# Side-chain preferences of a nanobody against a ribonuclease P protein

A phenylalanine on a helix, near arginine-bearing strands and a lysine-rich loop, marked the site studied here on the ribonuclease P protein component of Candidatus Giovannonibacteria. All structures and binding changes below were predicted by computation, and none was observed experimentally.

Target: MLPSKFRLKGAQKPLIFQRARTYASKLFLLRLGQLSPGEESKFAFVVGSKKVKKAVVRNKIKRRAREIIRKKLPFIKKGNFAIFIFTADCAKATFKDMEGEICAALEKAKLV

Starting nanobody: QVQLVESGGGSVQAGGSLRLSCVASGDTRNINEAGWFRQAPGKEREGVAALIVSVDVAYYADSVKGRFTVSLDNAKNTVYLQMNSLKPEDTALYYCAAVTIRRRIGGPAKQDFYWGQGTQVTVSA

Predicted starting complex, target first:
């Protein structure tokens, strides 16, 4: 479970998209930008219902992503927002596949 | 390249409704996000609503949540903003915006931003 201080609030999302950079993965797009220096980094995990129709599958993707980020929090730099927009392929991915892709994206984006 | 043309602005009394349209033309296949921004006189441009096209998920500014709805008609390449329960504070020049994203797996994606010229919305008390 990801503590609330690391969750990107809904009010911040529309404004953030206009300032974000994008990194592509096989399993997601990562939209990344800056918050105030010293502020905790904040995360959002998005799975669309048109491509992943079953709620239980969408919730599983989000739970796995939150757990992977939670384990990495001690290594993640402050002052960033990150929005993971998962593709339909993520429904077929293993936890290990998701972990590998998320960790690689964090490294390439210089969040760790 | 992408071109965006807004329409549907106008004058309305408080409590009224308007629907804005944004027609996209050109190379529209890589549009990943589309949305609406607004700028009132003497204020900075602010995001109003955005749609992540690939997953059909919408986001709204707190000031418009529950009153405005963003949607997409893929067949017409048109993004809509339905504005209900309008207030004088919604008076602004409204811009359509889009982001194209071309994927390069394992690295930074190429992205380009496009803006329309704007359509005026005026809400009188």
């Amino acid at each position: 479970m990801l503590p609330s201080k690391f969750r990107l609030k809904g009010a911040q999302k529309p404004l953030i998209f206009q300032r974000a950079r994008t990194y592509a993965s096989k399993l997601f797009l990562l939209r990344l930008g800056q918050l105030s220096p010293g502020e905790e980094s904040k995360f959002a995990f998005v799975v669309g219902s048109k491509k992943v129709k079953k709620a239980v599958v969408r919730n599983k993707i989000k739970r796995r992503a939150r757990e992977i980020i939670r384990k990495k929090l001690p290594f993640i730099k402050k002052g960033n927002f990150a929005i993971f927009i998962f593709t339909a392929d993520c429904a077929k991915a293993t936890f290990k596949d998701m972990e590998g892709e998320i960790c690689a994206a964090l490294e390439k984006a210089k969040l760790v | 390249q992408v071109q965006l043309v807004e329409s549907g602005g106008g004058s309305v009394q408080a409590g009224g409704s308007l629907r804005l349209s944004c027609v996209a033309s050109g190379d529209t296949r890589n549009i990943n996000e589309a949305g609406w921004f607004r700028q009132a006189p003497g204020k900075e441009r602010e995001g109003v609503a955005a749609l992540i096209v690939s997953v059909d998920v919408a986001y709204y500014a707190d000031s418009v949540k529950g009153r405005f709805t963003v949607s997409l008609d893929n067949a017409k390449n048109t993004v809509y903003l339905q504005m209900n329960s309008l207030k004088p504070e919604d008076t602004a020049l409204y811009y359509c915006a889009a982001v194209t994203i071309r994927r390069r797996i394992g690295g930074p994606a190429k992205q380009d931003f496009y803006w329309g010229q704007g359509t005026q919305v005026t809400v009188s008390a």

Numbering is sequential along each chain rather than by an antibody scheme, and residues belong to the nanobody unless assigned to the target.

## 1. Ser54Asp/Tyr59Trp

Ser54Asp/Tyr59Trp, in CDR2, was predicted to weaken binding relative to the start. The backbone of Asp54 hydrogen-bonded to target Lys51, and the larger ring at 59 extended its packing to target Ala11 and Gln12. However, the pose shifted and Glu33 left target Phe17, possibly outweighing those gains.

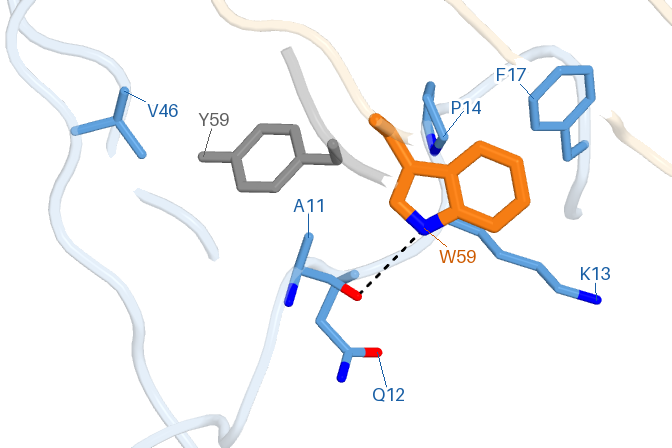
Tyr59Trp near target Lys13, Pro14 and Phe17, with the old side chain gray, the new one orange and target residues blue. Here and below, any dashes link polar atoms that lie close in one sampled model; the text goes by what most predictions agree on, which may be fewer bonds.

## 2. Ile52Phe/Gly107His

Ile52Phe/Gly107His gave a better predicted binder and became the running best. In CDR2, Phe52 kept target Ile85 and exchanged target Phe17 for Val46 and Ile83, hydrophobic strand residues that plausibly suited a broad ring. In CDR3, His107 simply preserved glycine's backbone hydrogen bond with target Ala24.

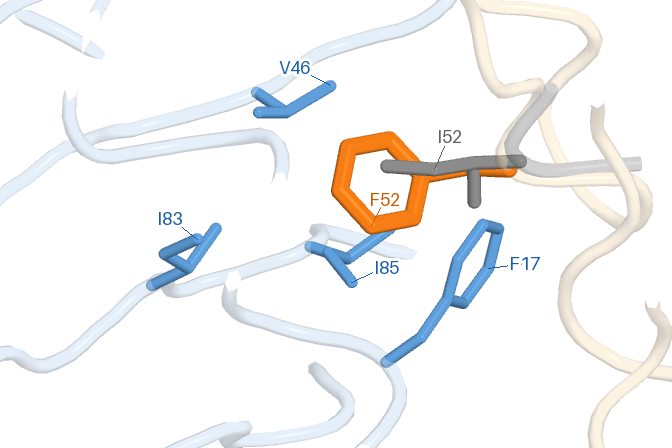
Ile52Phe among target Phe17, Val46, Ile83 and Ile85.

## 3. Arg103Val/His107Ser

With Arg103Val/His107Ser, binding was predicted to weaken. The shorter Val103 kept target Ala24 but lost Leu29, while Ser107 gave up the backbone bond to target Ala24, perhaps loosening CDR3 from that strand.

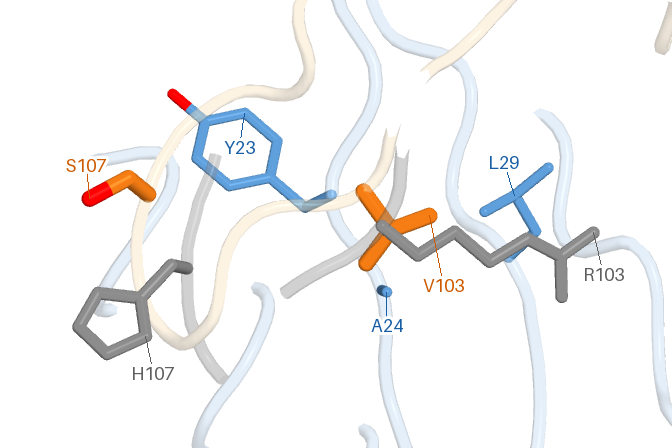
Arg103Val and His107Ser beside target Tyr23, Ala24 and Leu29.

## 4. Glu33Asn/Arg103Val/Pro108Glu/Ala109Gly

Glu33Asn/Arg103Val/Pro108Glu/Ala109Gly was predicted to strengthen binding, and all four substitutions were carried forward. In CDR1, Asn33 replaced a salt bridge to target Arg31 with a hydrogen bond and packed against target Ile16 as well as Phe17. Glu108 formed a salt bridge with target Arg21, where proline had made little contact, and Gly109 kept the backbone bond to target Thr22. Val103 again lost target Leu29, a loss evidently tolerable here.

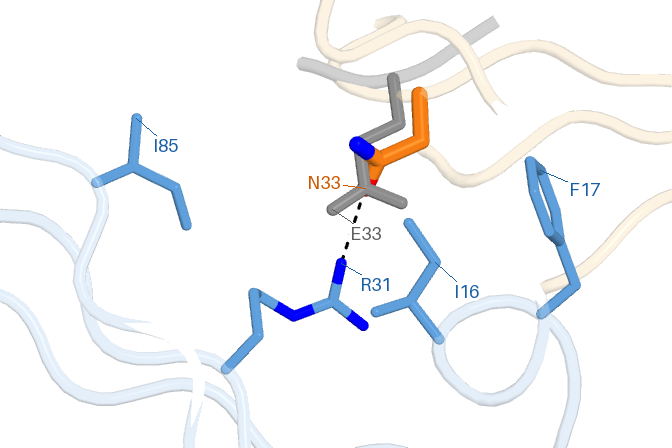
Glu33Asn beside target Ile16, Phe17 and Arg31.

## 5. His107Gly/Gly109Ala

The double reversion His107Gly/Gly109Ala was a poorer predicted binder than the running best. Both backbone bonds survived and Ala109 added packing on target Thr22, although Gln111 lost its bond to that residue's backbone. These contacts explained little, and loop conformation may have mattered.

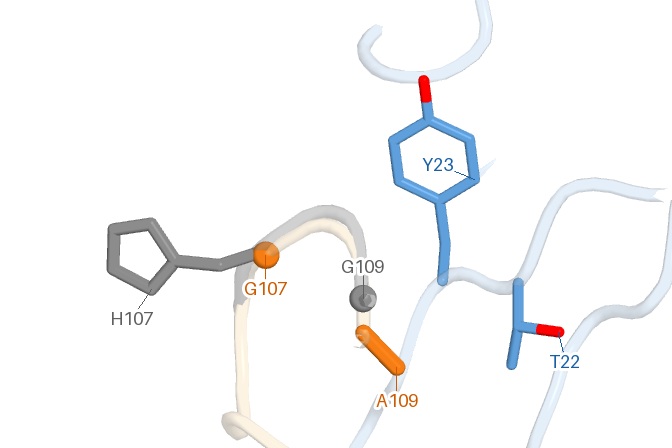
His107Gly and Gly109Ala beside target Thr22 and Tyr23.

## 6. Ala34Tyr/Gly106Asp/Phe113Val

Ala34Tyr/Gly106Asp/Phe113Val was predicted to strengthen binding and became the running best. Tyr34, like alanine, only grazed target Phe17, while Val113 kept that ring and released target Arg19. Asp106 retained the backbone bond to target Ala24 despite approaching the like charge of target Glu101. The gain may have been indirect, since Gln111 exchanged its bonds to target Thr22 for bonds to Arg31 and the Ile16 backbone.

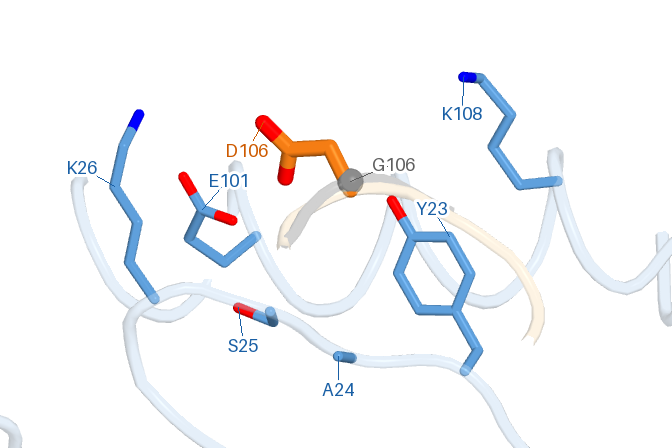
Gly106Asp near target Ala24 and Glu101.

## 7. Asn33Glu/Asp106Gly/His107Ser

Asn33Glu/Asp106Gly/His107Ser was a far poorer predicted binder. Glu33 regained the salt bridge with target Arg31 but left Phe17, and Ala50 and Phe52 lost contacts with the target helix. Positions 106 and 107 kept their backbone bonds, suggesting that the cost lay in helix packing.

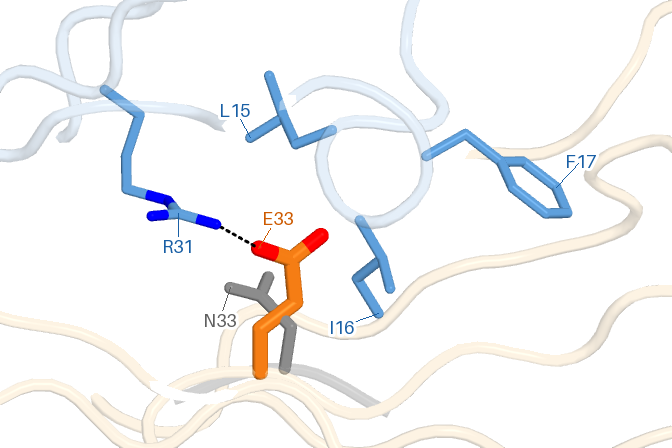
Asn33Glu beside target Ile16, Phe17 and Arg31.

## 8. Tyr59Gln/Val99Tyr/His107Leu

Predicted binding weakened sharply with Tyr59Gln/Val99Tyr/His107Leu. The pose shifted, moving position 59 from target Gly10 and Lys13 to Ile16 and Val46. Tyr99 bonded to the backbone of target Phe17 instead of packing on that residue, and Leu107 traded its bond with target Ala24 for nearby packing. The new contacts apparently could not replace the old.

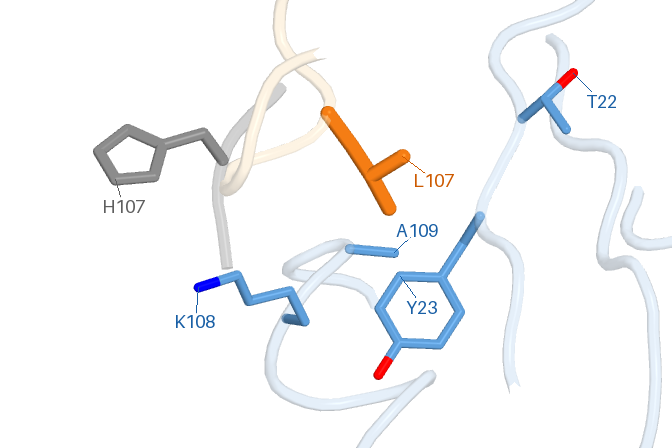
His107Leu near target Thr22, Tyr23 and Ala109, with the old binder laid onto the new pose.

## 9. Ala50Gly/Tyr59Lys

For Ala50Gly/Tyr59Lys, the prediction was much weaker binding. Removing the methyl group at 50 ended packing against target Lys13 and Pro14. Lys59 put a positive charge near target Lys13, where tyrosine had packed, probably adding repulsion.

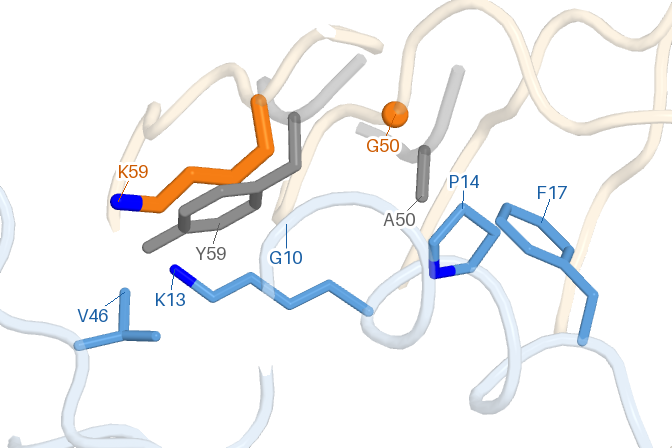
Ala50Gly and Tyr59Lys near target Lys13 and Pro14.

## 10. Asn33Asp/Phe52Ile/Val57Glu/Val113Leu

Asn33Asp/Phe52Ile/Val57Glu/Val113Leu made a much poorer predicted binder. Asp33 kept its packing and formed a salt bridge with target Arg31, Glu57 lay against the hydrophobic target Val46, and Leu113 stayed on target Phe17. The clearest loss was at 52, where isoleucine kept target Ile85 but no longer reached Lys13, Ile16 or Ile83.

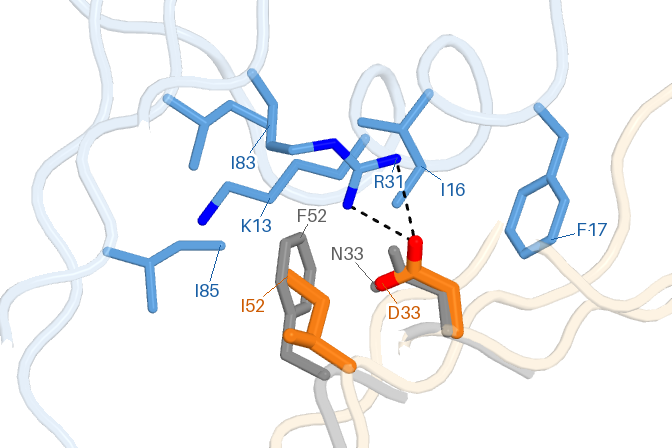
Asn33Asp and Phe52Ile near target Ile16, Arg31, Ile83 and Ile85.

## 11. Val55Leu/Ala98Met

Val55Leu/Ala98Met was predicted to weaken binding greatly. Leu55 added target Val46 to valine's contacts with Gly48 and Ile85, while position 98 remained peripheral. Asn33 and Phe52 both lost target Ile16, so the extra bulk may have eased the nanobody off the helix.

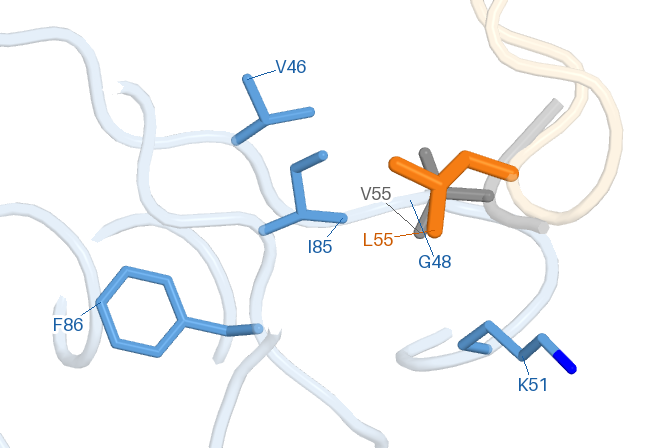
Val55Leu against target Val46, Gly48 and Ile85.

## 12. Phe52His/Val57His/Ile105Lys

The variant Phe52His/Val57His/Ile105Lys was a far poorer predicted binder. His57 packed on target Val46, but the smaller, more polar ring at 52 retained only target Ile85. Lys105 lost isoleucine's packing on target Ser25 and Lys26, perhaps repelled by the latter.

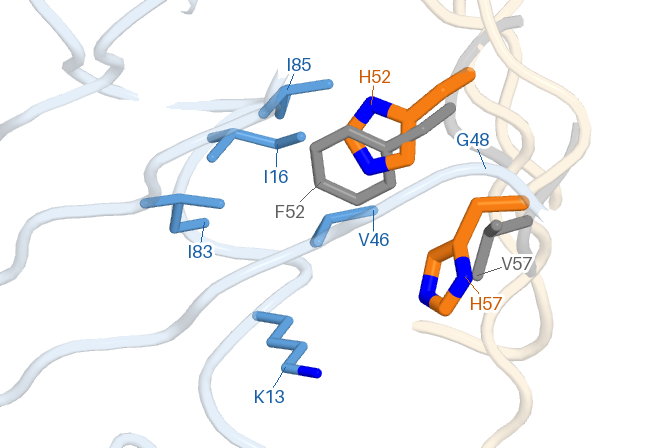
Phe52His and Val57His near target Val46, Ile83 and Ile85.

## 13. Ile101Glu/Glu108Met

Ile101Glu/Glu108Met weakened predicted binding considerably. The new glutamate in CDR3 hydrogen-bonded to target Thr22 but lost isoleucine's packing on Arg31. Met108 packed widely yet could not form the salt bridge with target Arg21, suggesting that charge was worth more than bulk there.

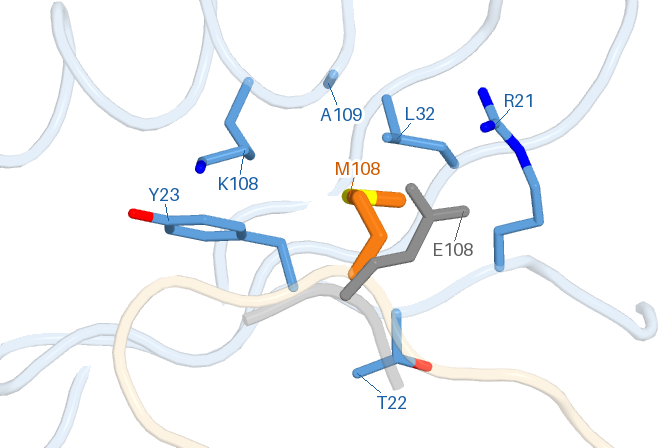
Glu108Met beside target Arg21, Thr22 and Tyr23.

## 14. Tyr34Phe/Ser54Thr/Val57Leu

Tyr34Phe/Ser54Thr/Val57Leu left predicted binding essentially unchanged, and the running best was retained. These conservative substitutions all lay at the rim, only brushing the target's Phe17, Lys51 and Val46 regions before and after.

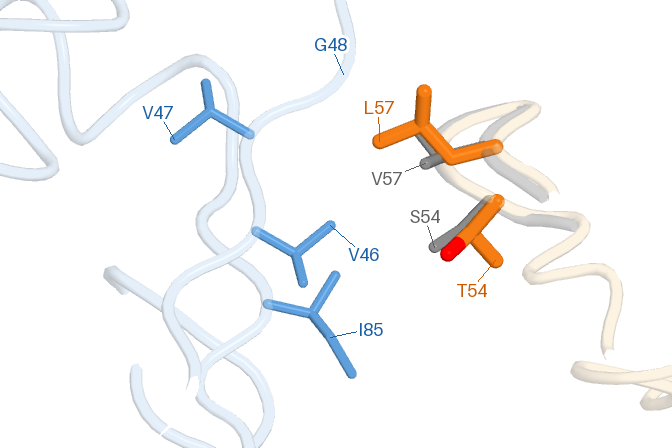
Ser54Thr and Val57Leu near target Val46 and Ile85.

## 15. Ile105Glu/Asp106Trp/Val113Leu

With Ile105Glu/Asp106Trp/Val113Leu, binding was predicted to weaken substantially. Glu105 bonded to the backbone of target Lys26, Trp106 spread over the helix bearing target Glu101, and Leu113 kept target Phe17. The bulky indole may have displaced CDR3, because His107 lost its bond to target Ala24 and Glu108 its salt bridge to target Arg21.

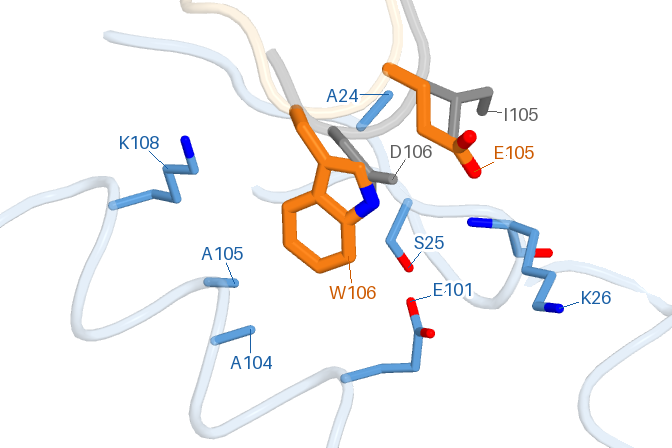
Ile105Glu and Asp106Trp near target Ser25, Lys26 and Glu101.

## 16. Gly35Pro/Ala98Ser

Gly35Pro/Ala98Ser yielded a much poorer predicted binder. Both positions lost their marginal contact with target Phe17, and Asn33 lost target Ile16, Phe17 and Arg31. Proline, which restricts the backbone and lacks an amide hydrogen, may have distorted the end of CDR1.

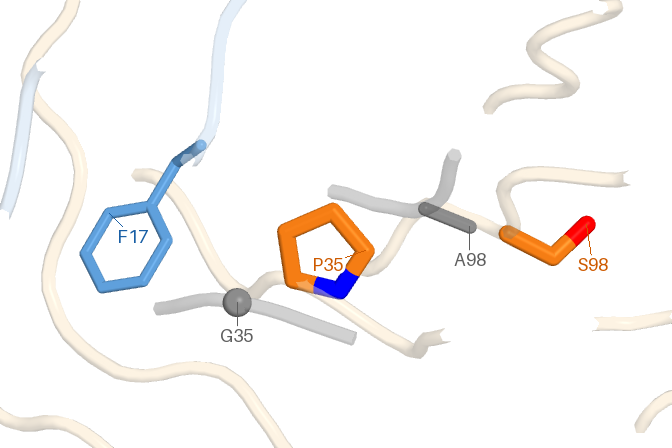
Gly35Pro and Ala98Ser near target Phe17.

## 17. Arg29Ser/Asn33Glu/Asp106Gly

Arg29Ser/Asn33Glu/Asp106Gly was predicted to weaken binding markedly. Position 29 had no stable target contact either way, and Gly106 kept its backbone bond. Glu33 paired with target Arg31 but abandoned Ile16 and Phe17, and Ala50 and Phe52 lost helix contacts as in variant 7, this time with His107 present.

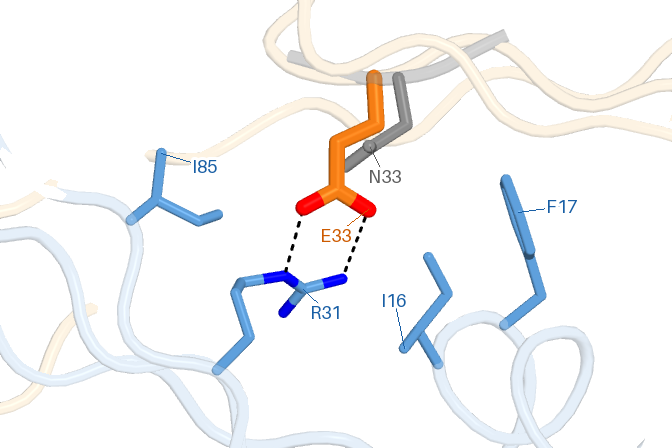
Asn33Glu near target Ile16, Phe17 and Arg31.

## 18. Phe52Val/Val55Ile/Gly109Val

Phe52Val/Val55Ile/Gly109Val was also a far poorer predicted binder. Val52 touched only target Phe17, no longer linking helix to strands, and Asn33 and Phe37 lost that ring. Ile55 added target Val46 and Val109 packed on target Thr22, apparently without compensating.

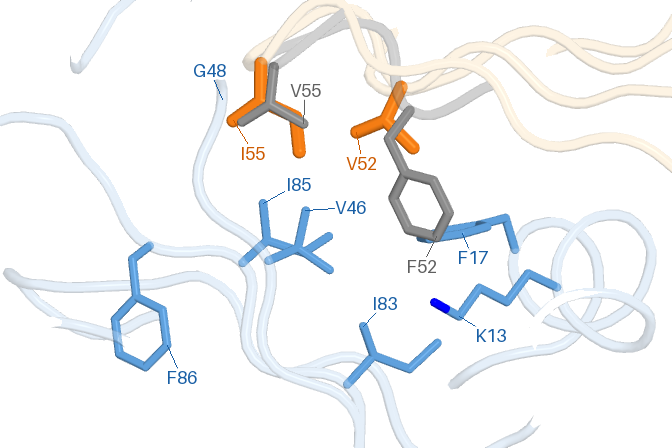
Phe52Val and Val55Ile near target Phe17, Val46 and Ile85.

## 19. Asp56Leu/Val57Ser/Val99Pro/Asp106Asn

Under Asp56Leu/Val57Ser/Val99Pro/Asp106Asn, predicted binding weakened steeply. Leu56 forfeited the salt bridge with target Lys50, a likely cost, and Ser57 lost a faint contact with target Val46. Pro99 still touched target Phe17. Asn106 removed the like-charge pairing with target Glu101, but any benefit was hidden.

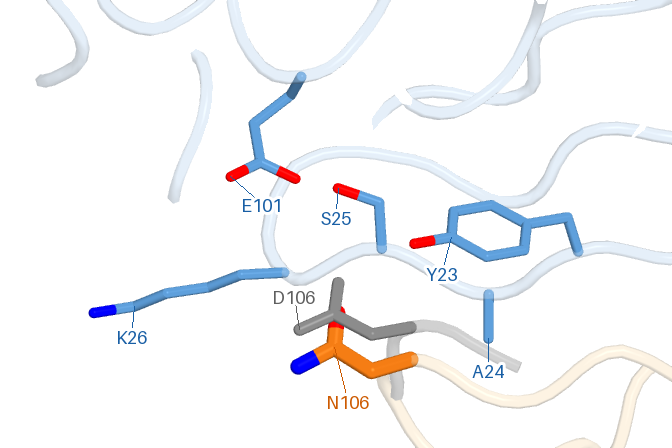
Asp106Asn near target Ala24 and Glu101.

## What the predictions favored

Variant 6, which included the substitutions of variants 2 and 4, was best overall. It was a far better predicted binder than the start, with a confidently modelled interface.

Final nanobody: QVQLVESGGGSVQAGGSLRLSCVASGDTRNINNYGWFRQAPGKEREGVAALFVSVDVAYYADSVKGRFTVSLDNAKNTVYLQMNSLKPEDTALYYCAAVTIRVRIDHEGKQDVYWGQGTQVTVSA

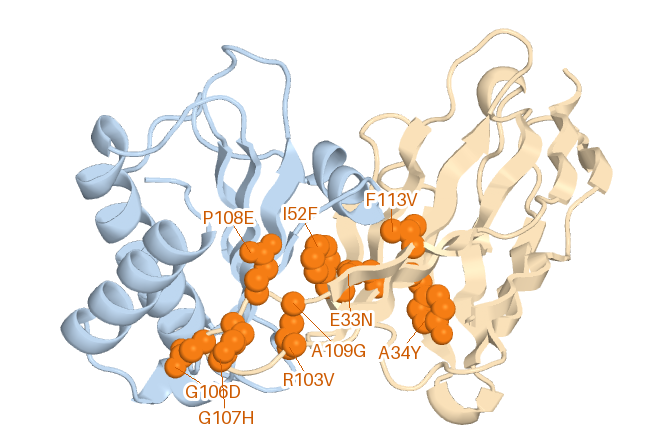
The final complex, with the target pale blue, the binder pale orange and side chains differing from the start as orange spheres.

No substitution was tested alone, so individual preferences remain inferences. The predictions favored enclosing target Phe17 with Asn33, Phe37, Ala97, Val99 and Val113, while Ala50 and Tyr59 covered the same helix. They favored a large hydrophobic ring at 52, linking that helix to target Ile83 and Ile85, with a compact valine at 55.

Along the target strand from Arg21 to Ala24, they favored backbone pairing through Asp106, His107 and Gly109, flanked by hydrophobic Ile101 and Ile105. Acids suited positions 56 and 108, opposite target Lys50 and Arg21, whereas neutral Asn33 and Gln111 served target Arg31. Rim positions 34, 54 and 57 tolerated conservative change.

The predictions disfavored variants with an acid at 33, a smaller residue at 52, lysine at 59 or 105, proline at 35, or added bulk at 55, 106 or 109. Extra contacts were generally a poor exchange for helix packing and CDR3 backbone pairing.